Engineer: The target is a RusA family crossover junction endodeoxyribonuclease from Bacillota.

Target sequence: MIKFTIPFRLPSLNEYINKINRNRHAGNRFKQETEDQIIWILKGLKQRIQRPVNIKITWYEQTKRRDKDNVMSAKKFIFDALQKSGILPNDNNKYINSITEEIVYRQGDKVEVEIWEV

Starting minibinder: QRERRIERRLEEMESMIQDFNQRLFNVEDDERYLKYLKILSEFLKMAAKLERREKEGDDEEELIEDIDKFMKEASKFLREEQ

Backbone model:
Amino acid sequence: MIKFTIPFRLPSLNEYINKINRNRHAGNRFKQETEDQIIWILKGLKQRIQRPVNIKITWYEQTKRRDKDNVMSAKKFIFDALQKSGILPNDNNKYINSITEEIVYRQGDKVEVEIWEV
Amino acid sequence: QRERRIERRLEEMESMIQDFNQRLFNVEDDERYLKYLKILSEFLKMAAKLERREKEGDDEEELIEDIDKFMKEASKFLREEQ
Repeated sequence: MIKFTIPFRLPSLNEYINKINRNRHAGNRFKQETEDQIIWILKGLKQRIQRPVNIKITWYEQTKRRDKDNVMSAKKFIFDALQKSGILPNDNNKYINSITEEIVYRQGDKVEVEIWEV
Repeated sequence: QRERRIERRLEEMESMIQDFNQRLFNVEDDERYLKYLKILSEFLKMAAKLERREKEGDDEEELIEDIDKFMKEASKFLREEQ
């Protein structure tokens, strides 16, 4: 079982697209910085995904201000970081059996990710 | 020599990051929970920043000093918790 915590709020894809539209260089830097922080968390993981897995993502949000689909759109940064780290192979459909998501409203923005074999 | 100093700091921060990440799964106290989140978040920001400055050849001396101070404070926090 792979389990890790991202101890901050991840930006939505809409936030990223808005930054790119205003300034492509700043937007690219923003994306790289977001993924680099996740990659740093992943450096401590020794496991590699070699068989189909189920993934659960729990989004901890302090308020109900963001639409749920905007919150959950940030999983793209998580999957990109998992692939760049070599934990998740690039053939997504072969290795990801299911993705389950939940939003919990609580102080302390974070994202919890749990990955286990089918 | 410079690479060795930076590499050592990155390794030390990686160890602290893993320690705090694990602690988050077992903490029940809300105050500790929020403190662990803050400490872990700061370590991640500093580690990513140091690694980027190393790759770009930028001066890291002030950042290394900030990291050393922060690691000392985090270690003290953990010690006093026990």

Analyst: All structures and binding outcomes here are computed, not measured.

Engineer: What does E7→L in the binder's first helix do?

Analyst: Predicted binding is essentially unchanged. Neither side chain keeps in contact with the target, and the starting design remains the parent sequence.

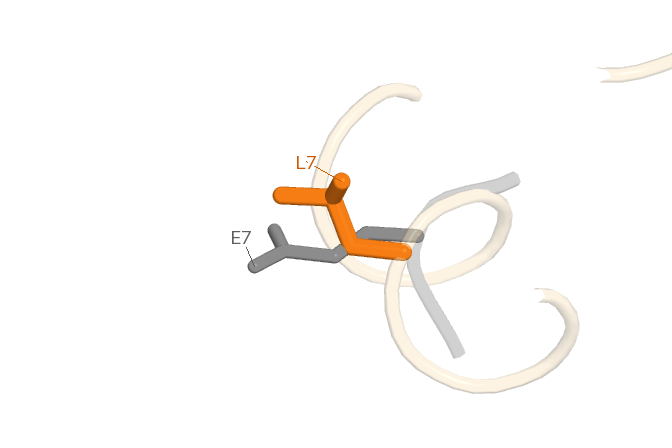
E7→L, with no target residue nearby; close-ups show old side chains in gray, new ones in orange and target residues in blue. In every panel, a dashed line is a polar contact in that particular model; a bond that most other predictions lack is treated as absent in the text.

Engineer: How about L24→Y, D30→Q and R52→Y together?

Analyst: That ranks lower. In the parent, L24 rests on target T5, while D30 and R52 form salt bridges with target R106 and D36. Losing those charge pairs may matter, but the variant has no reliable pose to show it.

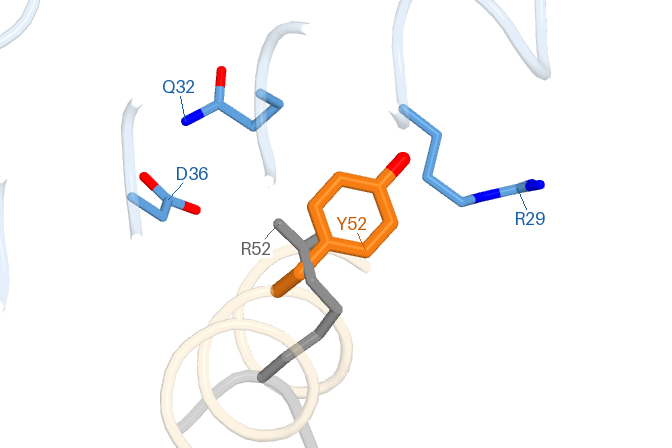
R52→Y with target R29, Q32 and D36.

Engineer: And L10→F, F25→W and E51→Q?

Analyst: Predicted affinity increases greatly, making this the parent sequence. F10 lies against target W40, as the leucine did, and W25 covers target K3, though no longer F4. Q51 keeps the hydrogen bond to W40 but gives up the salt bridge to target K43. Larger aromatic surfaces may help, though no single mutation can take the credit.

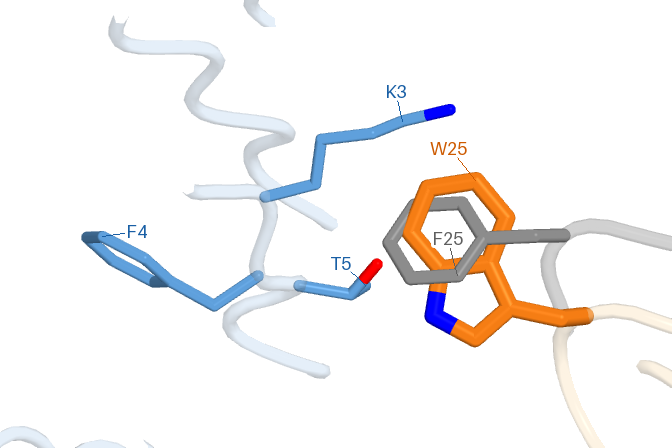
F25→W with target K3, F4 and T5.

Engineer: What happens with E14→Q, L24→Q and A47→K?

Analyst: Predicted binding is much weaker. In the parent, E14 and A47 both touch target W40, and L24 meets target T5. A long, charged lysine might crowd W40, but the new pose is too uncertain to separate the three effects.

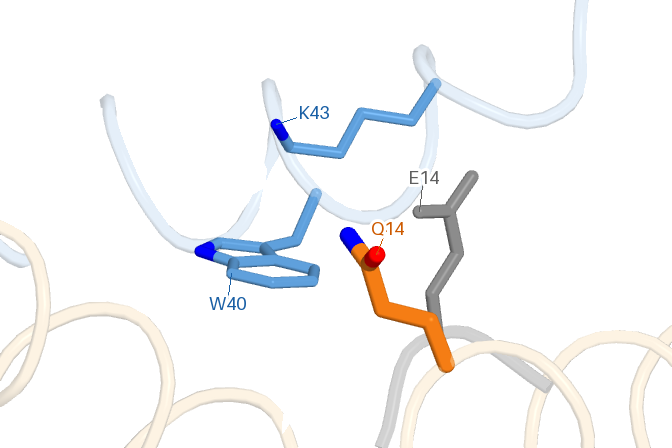
E14→Q, overlaid on the parent's pose, with target W40 and K43.

Engineer: What about F10→T with A48→M?

Analyst: The ranking barely moves, so the parent stays. T10 still touches target W40, and M48 extends the alanine's contact with target D36 to E33 and Q37. Both mutations may be neutral, or their effects may cancel.

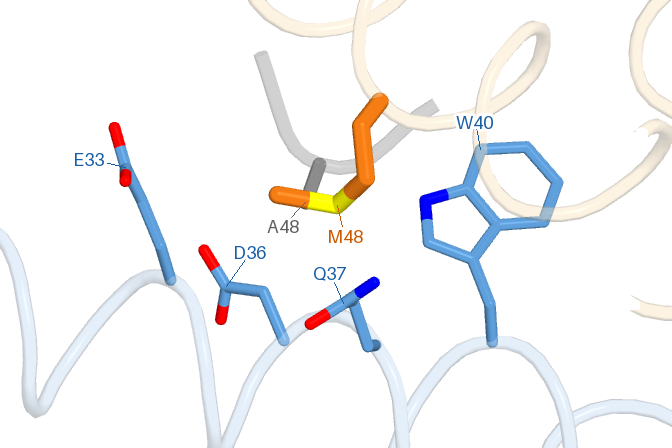
A48→M with target E33, D36, Q37 and W40.

Engineer: Suppose E7→L is paired with I39→A in the second helix?

Analyst: Predicted affinity decreases sharply. Neither position has a lasting target contact before or after. Since E7→L was neutral in the starting design, I39→A is the likelier cause, perhaps because it removes support within the binder's own fold.

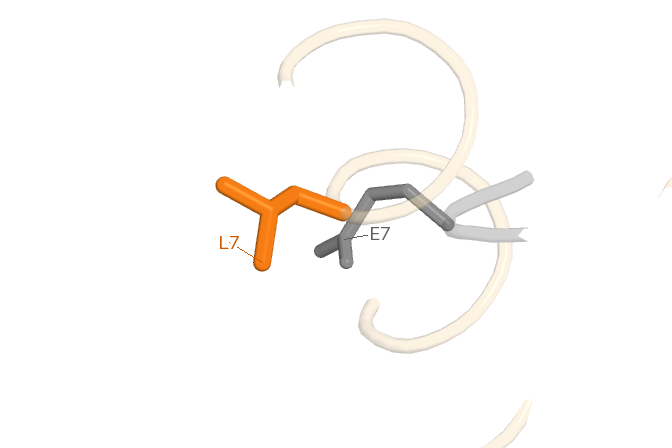
E7→L, with no target residue close enough to draw.

Engineer: How does K49→D fare, also in the second helix?

Analyst: It ranks lower. The lysine only grazes target E33, and the aspartate has no stable contact. Putting a negative charge near that acidic residue may be unfavorable, and aspartate also suits helices poorly.

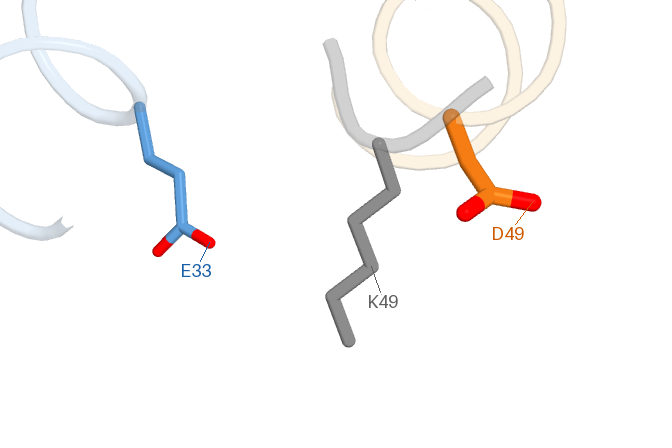
K49→D with target E33.

Engineer: What does L44→F do, midway along that helix?

Analyst: It makes predicted binding far weaker. The leucine nestles among target P7, F8, Q37, W40 and I41, whereas the phenylalanine variant has no dependable pose. This largely hydrophobic pocket probably cannot fit a bulky, rigid ring.

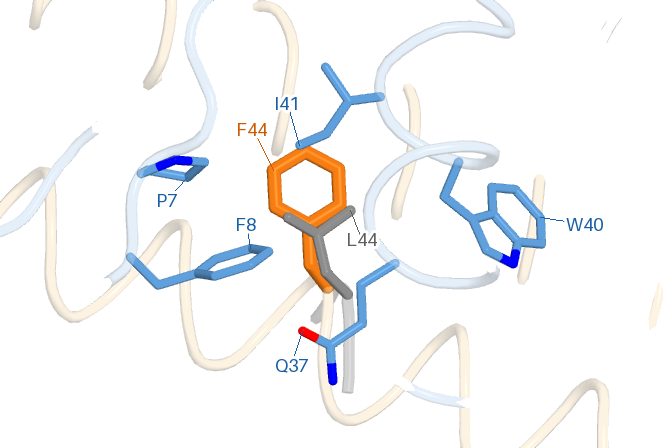
L44→F with target P7, F8, Q37, W40 and I41.

Engineer: And K35→R?

Analyst: Predicted affinity holds about level, and the parent is kept. The swap preserves the positive charge, and neither residue engages the target.

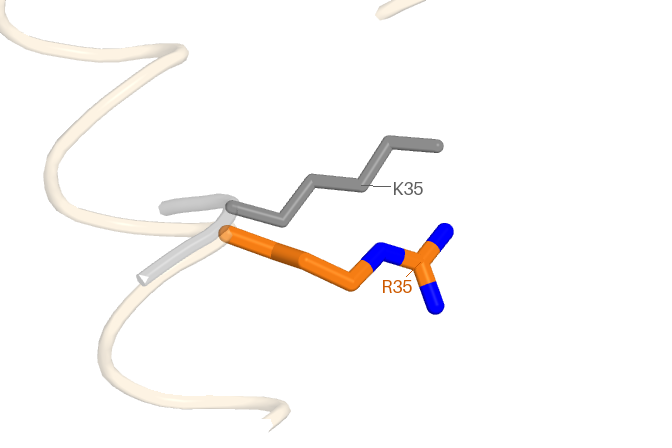
K35→R, with no target residue nearby.

Engineer: What comes of E14→I, K45→H and R52→K?

Analyst: The combination ranks lower. I14 retains the contacts with target W40 and K43, and H45, like the lysine, just brushes target Q37. K52 loses the arginine's salt bridge, which in this parent is with target E33, yet stays near the positive target R29. That imbalance could contribute, though the mutations are not separated.

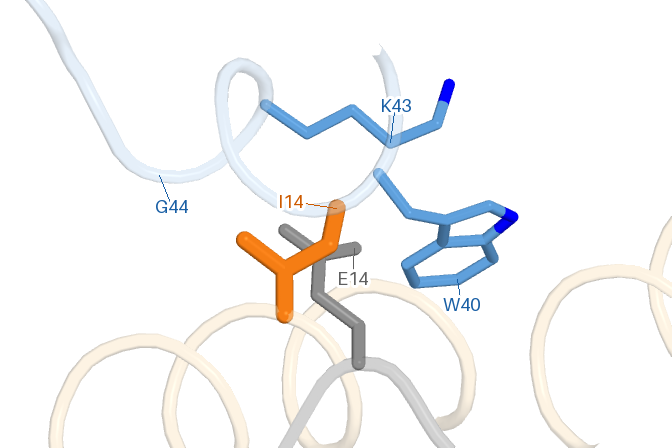
E14→I with target W40, K43 and G44.

Engineer: How about L40→N in the binder's second helix?

Analyst: Predicted affinity decreases steeply. Both side chains touch target P7, but a proline ring offers a polar amide no hydrogen-bonding partner. The contact appears to need leucine's hydrophobic surface.

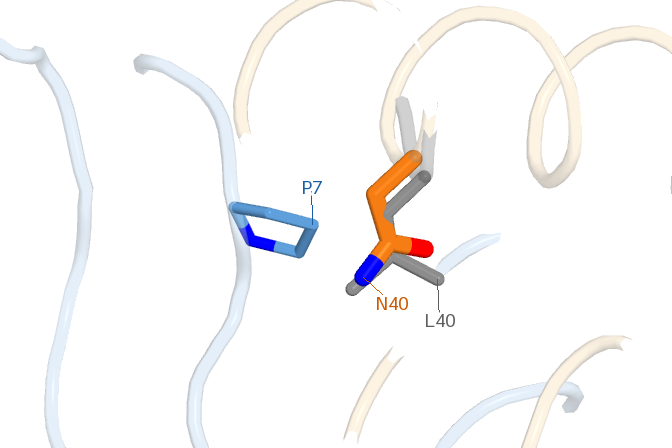
L40→N with target P7.

Engineer: And Q18→R in the first helix?

Analyst: Predicted binding is weaker. Glutamine sits against target G44, and arginine loses that contact. The longer, charged side chain may fit poorly against this stretch of target helix.

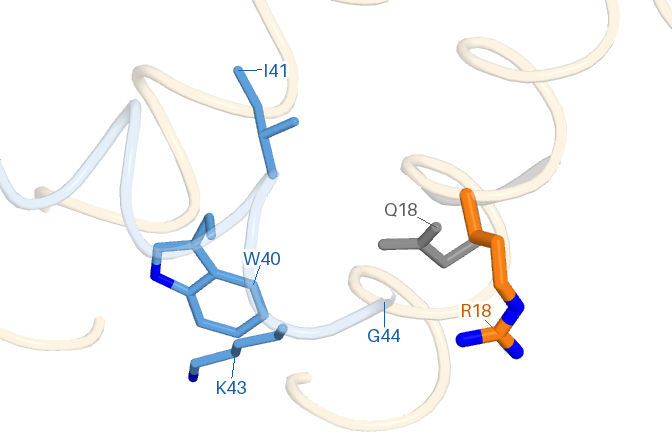
Q18→R with target W40, I41, K43 and G44.

Engineer: What about F10→P together with Q18→P?

Analyst: That ranks far lower. The contacts with target W40 and G44, respectively, become marginal. Proline cannot donate a backbone hydrogen bond, so these mutations probably also distort the first helix.

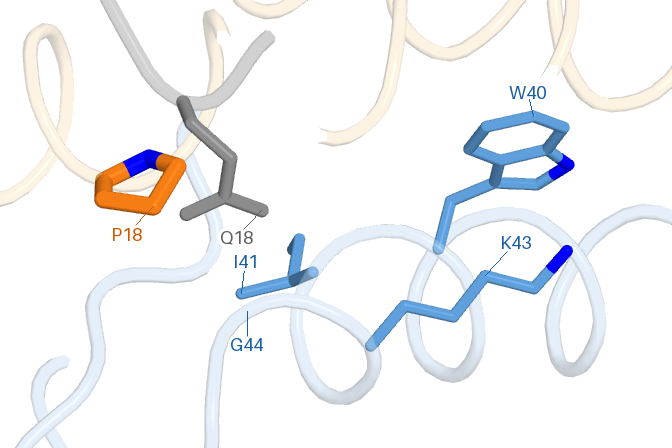
Q18→P with target W40, I41, K43 and G44.

Engineer: What do the binder mutations Y33→E and R79→E give?

Analyst: Predicted affinity increases, and this becomes the parent sequence. The tyrosine lay against target K110 and hydrogen-bonded to it, while the glutamate forms salt bridges with both K110 and R106. That charge match is a plausible explanation. Position 79, in the third helix, stays out of contact, though its charge reversal could contribute too.

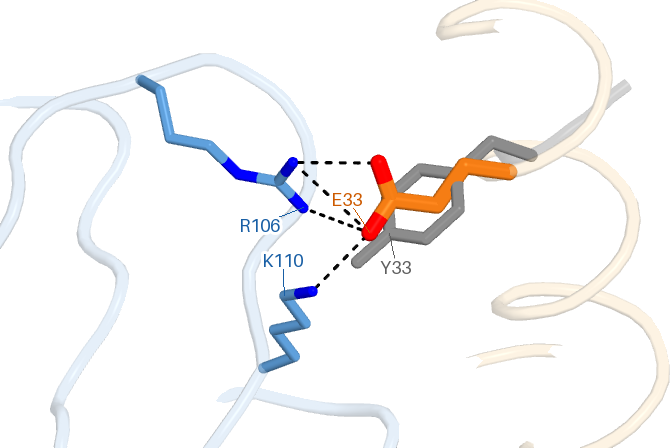
Y33→E with target R106 and K110.

Engineer: How does E14→A do alone?

Analyst: Predicted binding is stronger, so it joins the parent sequence. Alanine still touches target W40 and K43, and binder M13 and Q51 now pack against W40 as well. A small, helix-favoring residue may let its neighbors settle around the tryptophan.

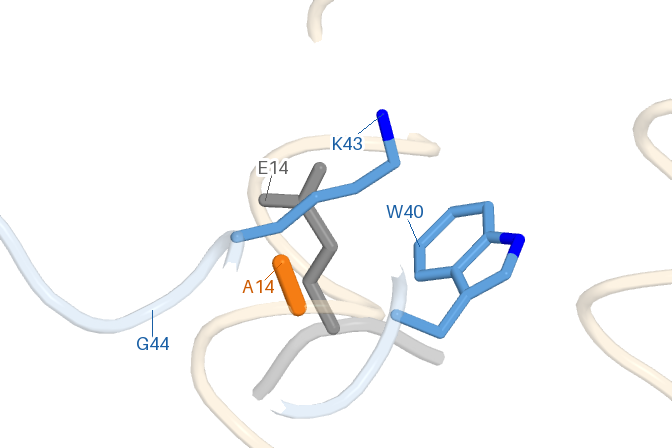
E14→A with target W40, K43 and G44.

Engineer: And R2→L with L63→I?

Analyst: It ranks about the same and is not carried forward. These positions, in the first and third helices, make no sustained target contact in either design.

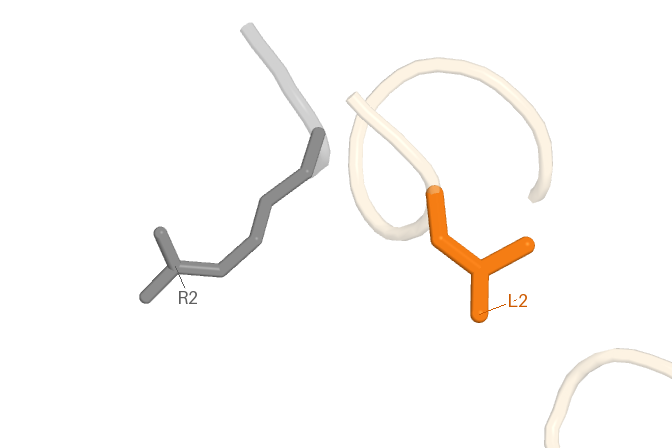
R2→L, with no target residue within range.

Engineer: What about M13→A, N21→D and L40→V?

Analyst: Predicted binding is much weaker. A13 still touches target W40 and V40 still touches target P7, but both side chains are smaller. D21 keeps the contact with target F4 and the hydrogen bond to the T5 backbone, while losing its packing against T5. Thinner packing is a possible cause, though the loss cannot be pinned on one mutation.

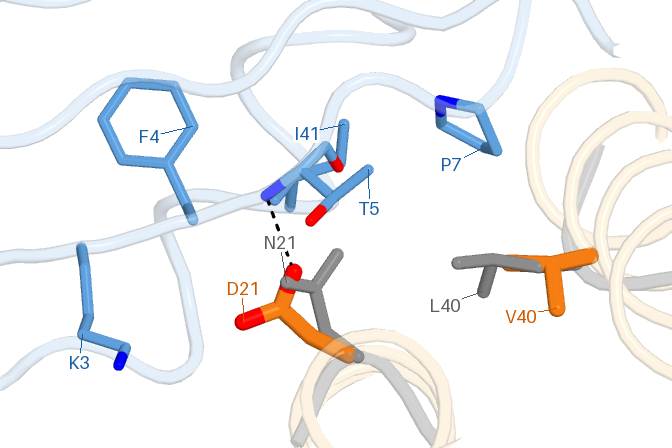
N21→D and L40→V with target K3, F4, T5, P7 and I41.

Engineer: Which design is best overall?

Analyst: The one carrying L10→F, E14→A, F25→W, Y33→E, E51→Q and R79→E. It ranks far higher than the start, and its interface is predicted with confidence.

Final sequence: QRERRIERRFEEMASMIQDFNQRLWNVEDDERELKYLKILSEFLKMAAKLQRREKEGDDEEELIEDIDKFMKEASKFLEEEQ

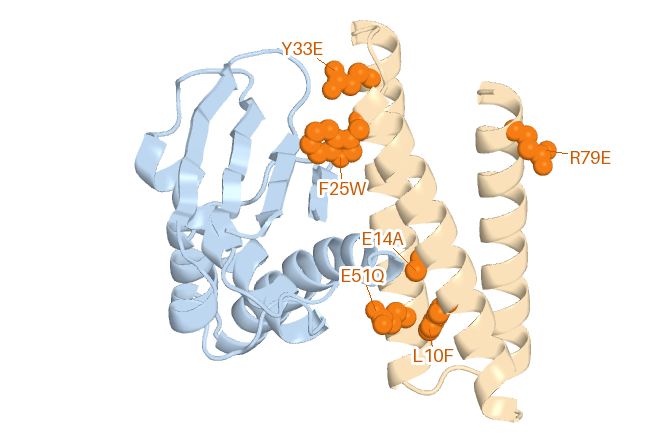
The final complex, with the target in pale blue, the binder in pale orange and mutated side chains as orange spheres.

Engineer: So what does this target want from a binder?

Analyst: The predictions favor a mostly hydrophobic surround for target W40, supplied by binder F10, M13, A14, I17, L44 and A47, with Q51 adding a hydrogen bond. Alanine is preferred to glutamate at 14. Leucines at 40 and 44 suit the patch around target P7, which binder L37 also covers, and glutamine at 18 suits target G44.

Along the target's strands, the best design hydrogen-bonds N21 to the T5 backbone, rests L24 on T5 and spreads W25 over K3, F4, E112 and E114. Its charges are complementary too, with binder E33 meeting target R106 and K110, and binder R52 meeting target E33.

The predictions argue against phenylalanine at binder position 44, asparagine at 40, arginine at 18, aspartate at 49 and prolines in the first helix. They also favor keeping I39, which may support the fold without touching the target.